A tryptophan on a strand of the target, a DUF3828 domain-containing protein from Hyphomicrobiales, marks this binding site. With a phenylalanine and a leucine, it offers a hydrophobic patch among charged side chains.

Target sequence: MYKLMVSAAALSFLAVGAASAETPETIVRGIYAGGLTQSSIGRLRAPENRARYFQPGLVRLFAADDKTENLCIDFAITSSGNDYDDKEIARTLRIETKAGDNRAAVDVRFRNFGEPNHIRYDFVRVGELWKIGDIASLSHRWRLSKLRC

The starting binder, a three-helix miniprotein of 66 residues: RTREQYEREILNLLRVIKAYGAIDLETFKRYVERMREISGSPEEMEALLREVEREYSAALEAADRR

Predicted complex (target, then binder):
């Protein structure tokens, strides 16, 4: 086994197809999979990864933030604060995806210290890849596209 | 609500206000100093939170007009 490969025909799409099929939902579930204390969002926005995962406006925002001595984005994008009860977050996490052919929205809801959080990730399809065009907190009313770094 | 909870909420709001460009770093630091100078009165912490919440709403509304 394992990898199932086999032959290509019926089972061959496994790792390769799965890798090329990173979907809006799988990207966002990956961001939240280790809890917010160890969220992967920092890896996705790193210079070597950001063009793969983000539209040009957010790429420019993150590049500007990296050069700012005072950190422009000094709050967690994956929530609305910098403190986490990861057990409560994991217990209450709900992720809902609404996808069309070329756009998707992934809504992440959870409670943190008893307070509801709702983060929305807006995706645009670019060729075979899904890229994040904006991130917003609907519970706290901010969005990345409105920041001024 | 504890002092730590007030401070966390005030700081979170101030960080977003600053990231929206509605206050600069010096103004942010002055808010933090005011917050830390409050000697523990829940009423004073609540008043500062309400002031910062008004600044927050104003910053978001201004950004929507851009």
């Amino acid at each position: 086994m394992y990898k199932l490969m086999v032959s290509a025909a019926a089972l061959s799409f496994l790792a390769v197809g799965a890798a090329s099929a990173e979907t809006p939902e799988t990207i966002v579930r990956g961001i939240y999979a280790g809890g917010l204390t160890q969220s992967s969002i920092g890896r996705l926005r790193a210079p070597e990864n950001r063009a793969r995962y983000f539209q040009p406006g957010l790429v420019r925002l993150f590049a500007a933030d990296d050069k700012t001595e005072n950190l422009c984005i000094d709050f967690a994008i994956t929530s609305s604060g910098n403190d986490y009860d990861d057990k409560e977050i994991a217990r209450t996490l709900r992720i809902e995806t609404k996808a069309g052919d070329n756009r998707a929205a992934v809504d992440v809801r959870f409670r943190n210290f008893g307070e509801p959080n709702h983060i929305r990730y807006d995706f645009v399809r670019v060729g075979e890849l899904w890229k994040i065009g904006d991130i917003a907190s609907l519970s706290h009313r901010w969005r990345l596209s409105k920041l001024r770094c | 609500r504890t002092r730590e909870q007030y401070e966390r909420e005030i700081l979170n709001l101030l960080r977003v206000i600053k990231a929206y460009g509605a206050i600069d770093l010096e103004t942010f630091k002055r808010y933090v100093e005011r917050m830390r100078e409050i000697s523990g009165s829940p009423e004073e912490m609540e008043a500062l939170l309400r002031e910062v919440e008004r600044e927050y709403s104003a910053a978001l509304e201004a950004a929507d007009r851009r």

In the binder's first helix, Val16 and Tyr20 rest against that tryptophan, Trp142, while the third helix meets the target around Arg141 and Lys146. Below, residues numbered 70 or higher belong to the target and the rest to the binder. All structures and effects on binding are computational predictions, not measurements. Each design is made from and compared with the parent sequence, the best so far.

## Design 1: Leu25Ile + Ala63Val + Asp64Ser

This variant is predicted to associate with the target far less readily than the parent sequence. Position 25 loses target Asn70, position 63 still touches Lys146 but loses its backbone hydrogen bond there, and position 64 no longer grazes that lysine. Binder Ser57 also releases Arg141, so the damage may be spread out.

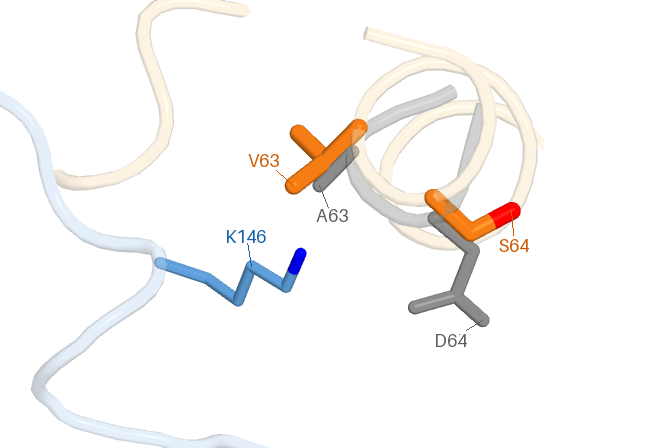
Ala63Val and Asp64Ser beside target Lys146, with old side chains gray, new ones orange and the target blue. The close-ups each come from a single predicted structure, whose polar contacts are dashed; the text follows the consensus of the predictions, so the two can differ.

## Design 2: Arg8Thr + Ala19Glu + Tyr56Lys

Much weaker binding is computed, with no reliable placement of the binder. In the parent sequence, Arg8 lies against target Asp83 and Phe113, Ala19 nestles against Cys72 and Leu147, and Tyr56 hydrogen-bonds to the His140 backbone. A charge in the alanine's niche may be costly, but the swaps cannot be separated.

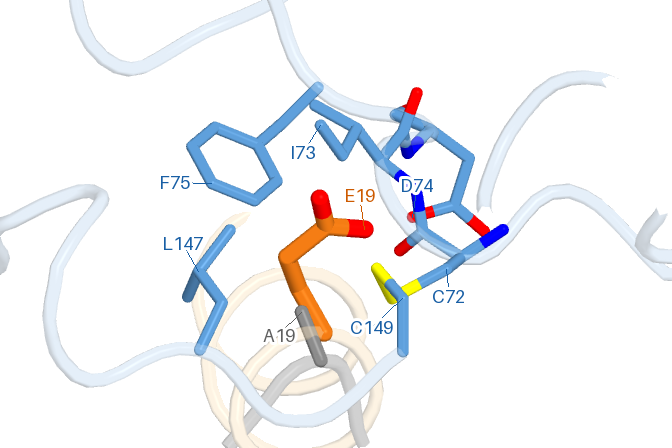
Ala19Glu overlaid on the parent pose, near target Cys72, Phe75 and Leu147.

## Design 3: Leu25Asp + Ser57Glu + Ala63Glu

Under these swaps, the interface is expected to become far weaker. Glu57 and Glu63 form salt bridges with target Arg141 and Arg148. However, position 25 leaves Asn70, Lys18 loses its bridge to Asp74, and Arg66 loses its hydrogen bond to Lys146. New charge pairs need not repay lost contacts.

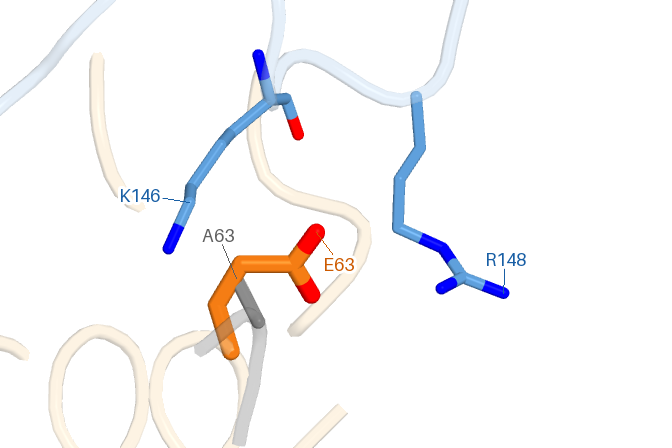
Ala63Glu with target Lys146 and Arg148.

## Design 4: Asn12Tyr + Tyr20Ser + Arg66Gln

This combination greatly weakens predicted binding and leaves the pose uncertain. Asn12 only skims the target, but Tyr20 lies against Trp142, Lys146 and Leu147 and hydrogen-bonds to the Arg143 backbone, while Arg66 bonds to the Lys146 backbone. Serine is probably too small to replace the ring, though the other swaps may contribute.

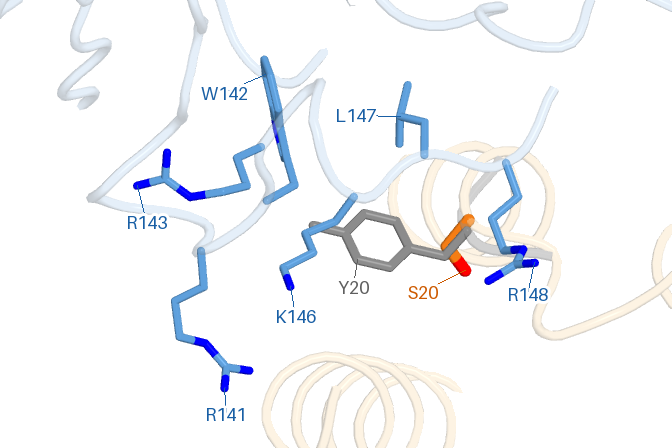
Tyr20Ser overlaid on the parent pose, among target Trp142, Arg143, Lys146 and Leu147.

## Design 5: Arg66Tyr

Under Arg66Tyr, modelled binding is far worse. The binder's terminal arginine hydrogen-bonds to the target's Lys146 backbone and leans on Arg148, whereas tyrosine merely brushes Lys146. The arginine's contacts apparently outweigh the repulsion between neighbouring positive charges.

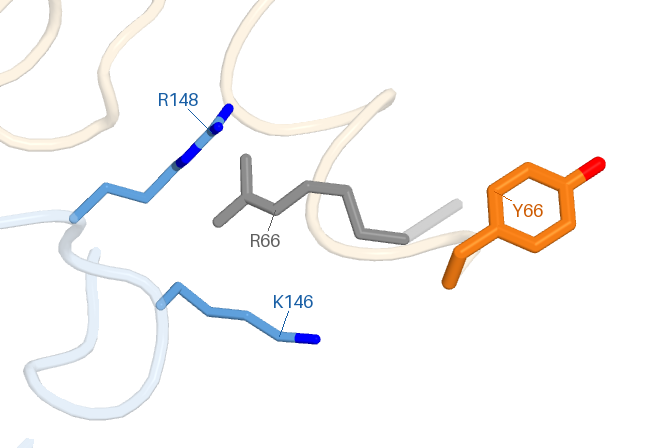
Arg66Tyr beside target Lys146 and Arg148.

## Design 6: Arg15Tyr + Ala19Lys + Leu60Ala

If you make these swaps, predicted binding drops sharply, and no dependable pose emerges. Originally, Arg15 covers target Asp74 and Phe75, Ala19 meets Cys72 and Leu147, and Leu60 rests on Arg141. Crowding in the first helix and lost packing in the third are both plausible.

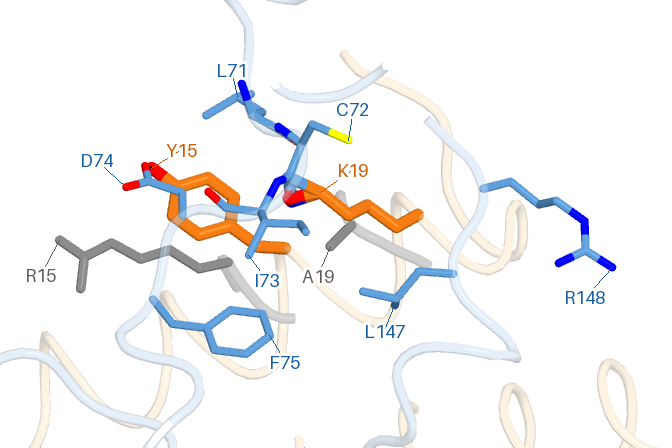
Ala19Lys and Arg15Tyr near target Cys72, Asp74, Phe75 and Leu147.

## Design 7: Ala19Trp

The Ala19Trp variant is expected to associate far less readily, and it cannot be placed with confidence. Ala19 sits against target Cys72 and Leu147, close enough for its backbone to hydrogen-bond with that of Arg148. Such a close approach probably leaves room for a methyl group but not an indole.

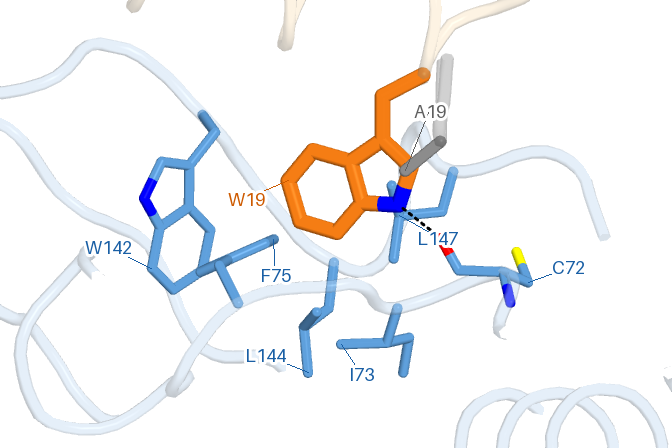
Ala19Trp among target Cys72, Phe75, Trp142 and Leu147.

## Design 8: Tyr56Leu

Weaker binding is computed for Tyr56Leu. The tyrosine reaches from the third helix to hydrogen-bond with the target's His140 backbone. Leucine only grazes Arg141, and its shorter reach and lack of a hydroxyl likely explain the loss.

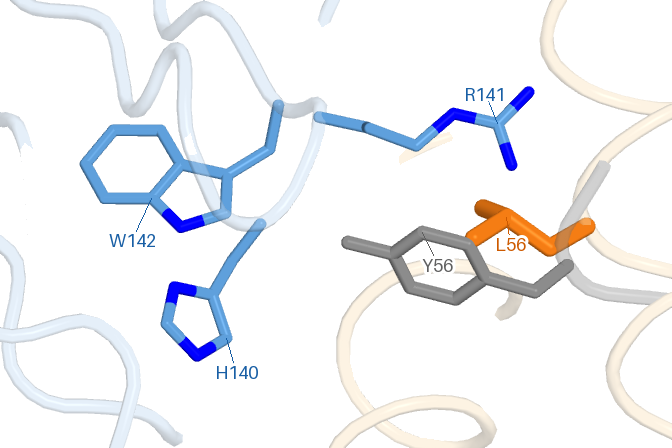
Tyr56Leu beside target His140, Arg141 and Trp142.

## Design 9: Lys18Arg + Ala19Leu + Tyr20Phe

Here the interface is predicted to become much weaker, with no settled pose. Lys18 originally bonds to target Asp74 and the Leu71 backbone. Arginine alters that geometry, leucine may crowd the niche at Cys72, and phenylalanine lacks the hydroxyl for Arg143. Any of these could matter.

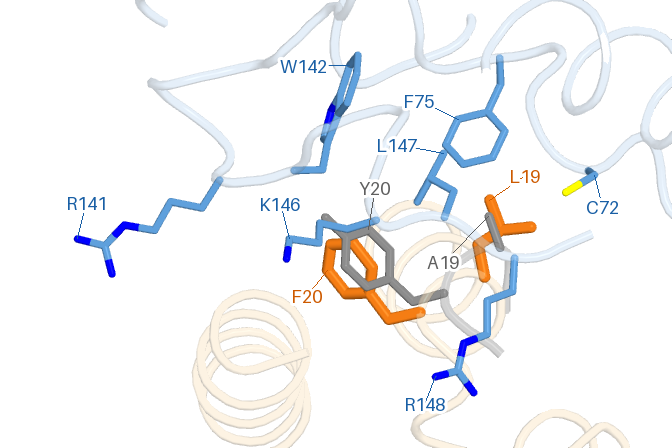
Ala19Leu and Tyr20Phe with target Cys72, Phe75, Trp142 and Leu147.

## Design 10: Ala19Tyr + Tyr20Leu + Ala63Leu

These swaps severely weaken modelled binding, leaving the new contacts unresolved. Both alanines use their backbones to hydrogen-bond with the target, at Arg148 and Lys146 respectively. Enlarging them while removing the ring beside Trp142 probably spoils the fit.

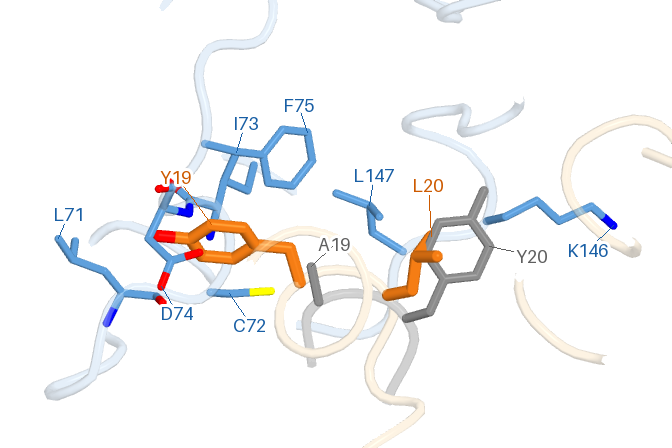
Ala19Tyr and Tyr20Leu overlaid on the parent pose, near target Cys72, Phe75, Lys146 and Leu147.

## Design 11: Arg15Gly + Val16Asn + Tyr56Phe

With this trio, predicted binding is far worse and the placement unreliable. Glycine removes the side chain covering target Asp74 and may loosen the helix. Asparagine puts a polar amide where valine meets Phe75 and Trp142, and phenylalanine cannot make the bond to His140. Their individual costs are unknown.

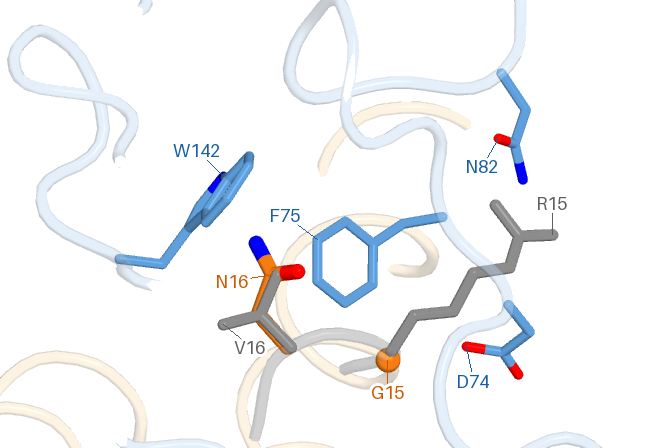
Val16Asn and Arg15Gly overlaid on the parent pose, with target Asp74, Phe75, Asn82 and Trp142.

## Design 12: Arg15Asp

If you make Arg15Asp alone, expected binding falls steeply, with no trustworthy pose. Arginine lays a long, positive side chain over target Asp74 and Phe75. A short, negative aspartate probably both sacrifices that packing and repels Asp74.

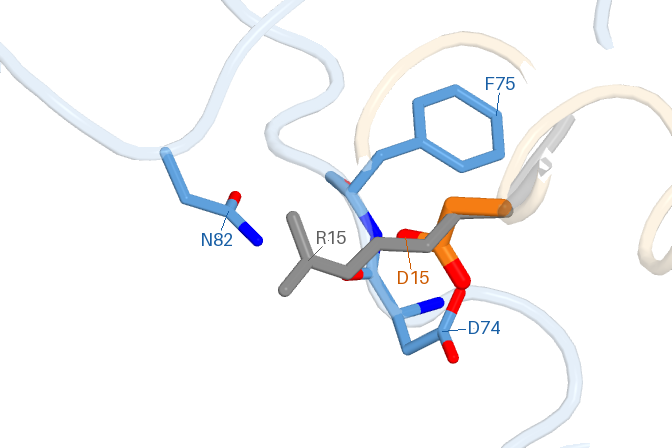
Arg15Asp overlaid on the parent pose, beside target Asp74, Phe75 and Asn82.

## Design 13: Tyr20Arg

The Tyr20Arg variant is predicted to associate much less readily, and its position on the target is unclear. Arginine can donate hydrogen bonds, but it seems a poor substitute for a neutral ring against target Trp142 and Leu147, especially beside positive Lys146.

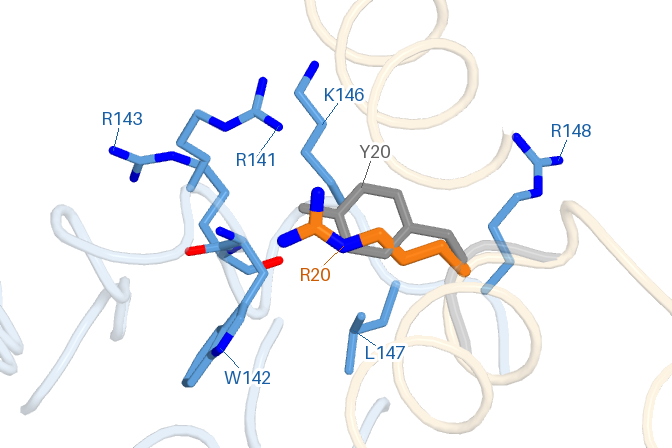
Tyr20Arg overlaid on the parent pose, among target Trp142, Arg143, Lys146 and Leu147.

## Design 14: Tyr20Leu

Far weaker binding is computed for Tyr20Leu. Leucine keeps contact with target Lys146 and Leu147 but loses Trp142 and the Arg143 backbone bond. The binder shifts, and although Asp64 now touches Arg141, the hydrogen bonds from Tyr56, Ser57 and Arg66 disappear. The tyrosine seems to position the binder in a way that hydrophobicity alone cannot.

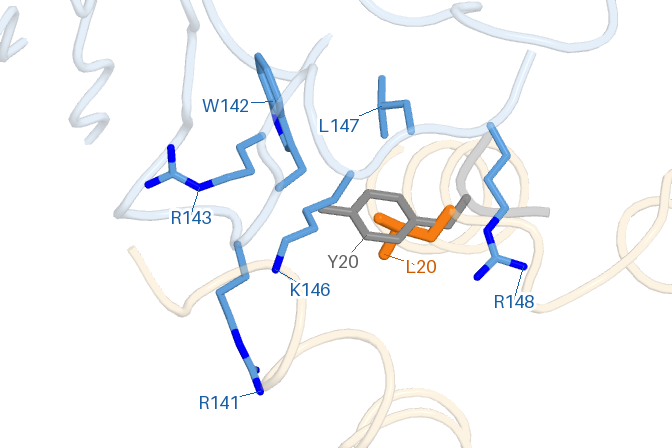
Tyr20Leu with target Trp142, Arg143, Lys146 and Leu147.

## Design 15: Tyr56Ile

Under Tyr56Ile, the interface is expected to become weaker. Isoleucine trades the His140 backbone bond for packing against target Arg141. Binder Arg1, Gln5 and Glu9 gain polar contacts, but Lys18 and Ala19 lose their bonds to the target backbone, and Arg66 leaves Arg148. As with leucine, a nonpolar side chain appears inadequate. The starting binder is still the parent sequence.

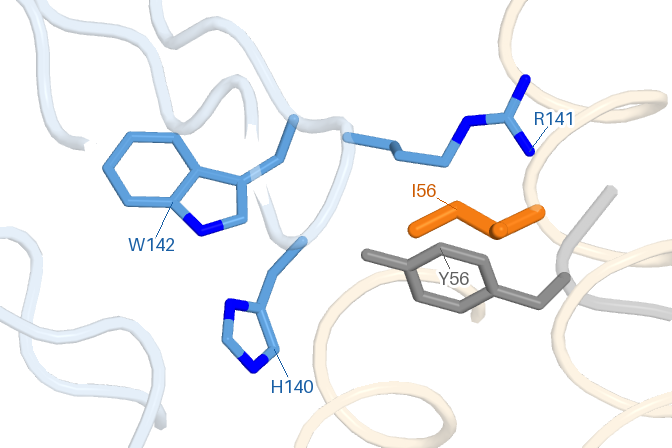
Tyr56Ile beside target His140, Arg141 and Trp142.

## Design 16: Ser39Asp

Ser39Asp in the binder strengthens predicted binding. Neither residue makes steady contact with the target from this loop, so the contacts do not explain the gain. The swap joins the parent sequence.

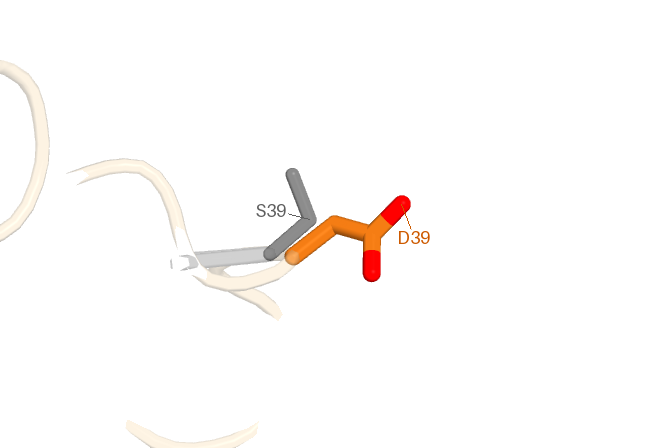
Ser39Asp, with no target residue close enough to draw.

## Design 17: Asn12Leu + Ile17Met + Leu49Val

With these swaps, modelled binding is better than for the Asp39 parent sequence. Where Asn12 skims target Ser80, Gly81 and Asn82, Leu12 settles against Phe75, Ser80 and His140. Binder Glu9 gains a hydrogen bond to His140, while Arg15 loses its packing with Phe75 and Ala63 with Lys146. Positions 17 and 49 have no lasting target contact before or after. Leucine plausibly extends the hydrophobic interface, but its contribution is not isolated. All three swaps are kept.

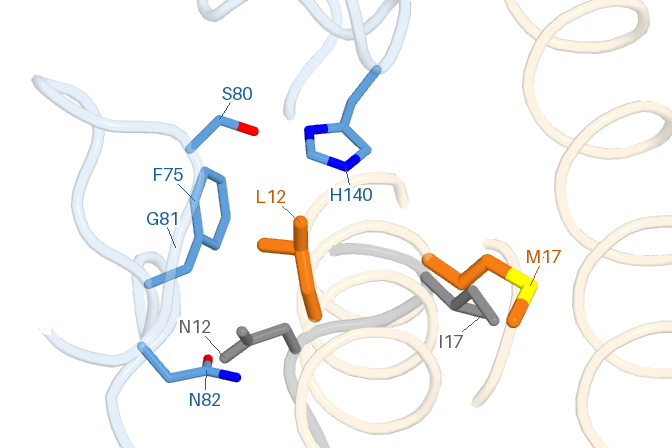
Asn12Leu and Ile17Met, with target Phe75, Ser80, Asn82 and His140.

## What this target wants

The best design carries Asn12Leu + Ile17Met + Ser39Asp + Leu49Val. It is predicted to bind far better than the starting binder, with a confidently modelled interface.

Final sequence: RTREQYEREILLLLRVMKAYGAIDLETFKRYVERMREIDGSPEEMEALVREVEREYSAALEAADRR

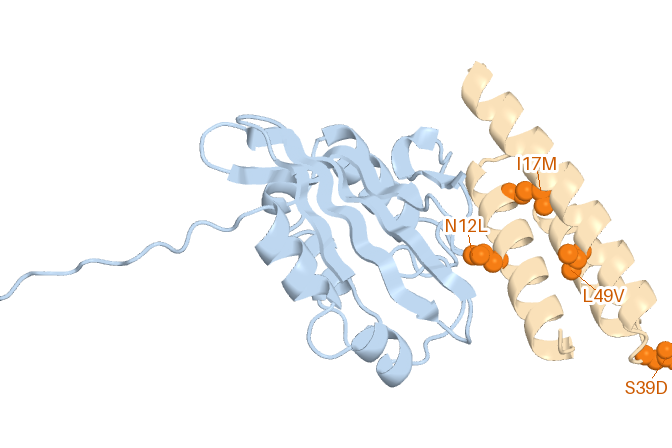
The whole final complex, with the target pale blue, the binder pale orange and side chains that differ from the start as orange spheres.

The predictions favor a first helix that fits closely over target Phe75, Trp142 and Leu147. Keep a small alanine at binder position 19, and tyrosine at 20 for both its ring and its hydroxyl. Nonpolar Leu12 and Val16 complete this face, though neither is tested alone.

Around that core, the favored binder supplies well-placed polar groups. In the final model, Arg8 and Arg15 pair with target Asp83 and Asp74, while Lys18, Tyr56 and Arg66 hydrogen-bond to the target backbone at Leu71, His140 and Lys146. Leu25 rests on Asn70, Ser57 and Leu60 hold Arg141, and the Ala63 backbone bonds to Lys146. Away from the interface, Asp39 is preferred for reasons that remain unclear.

The predictions argue against bulk at position 19, a negative charge at 15, aliphatic replacements for Tyr20 or Tyr56, and tyrosine in place of Arg66. They also caution against adding salt bridges at the expense of existing packing and backbone hydrogen bonds.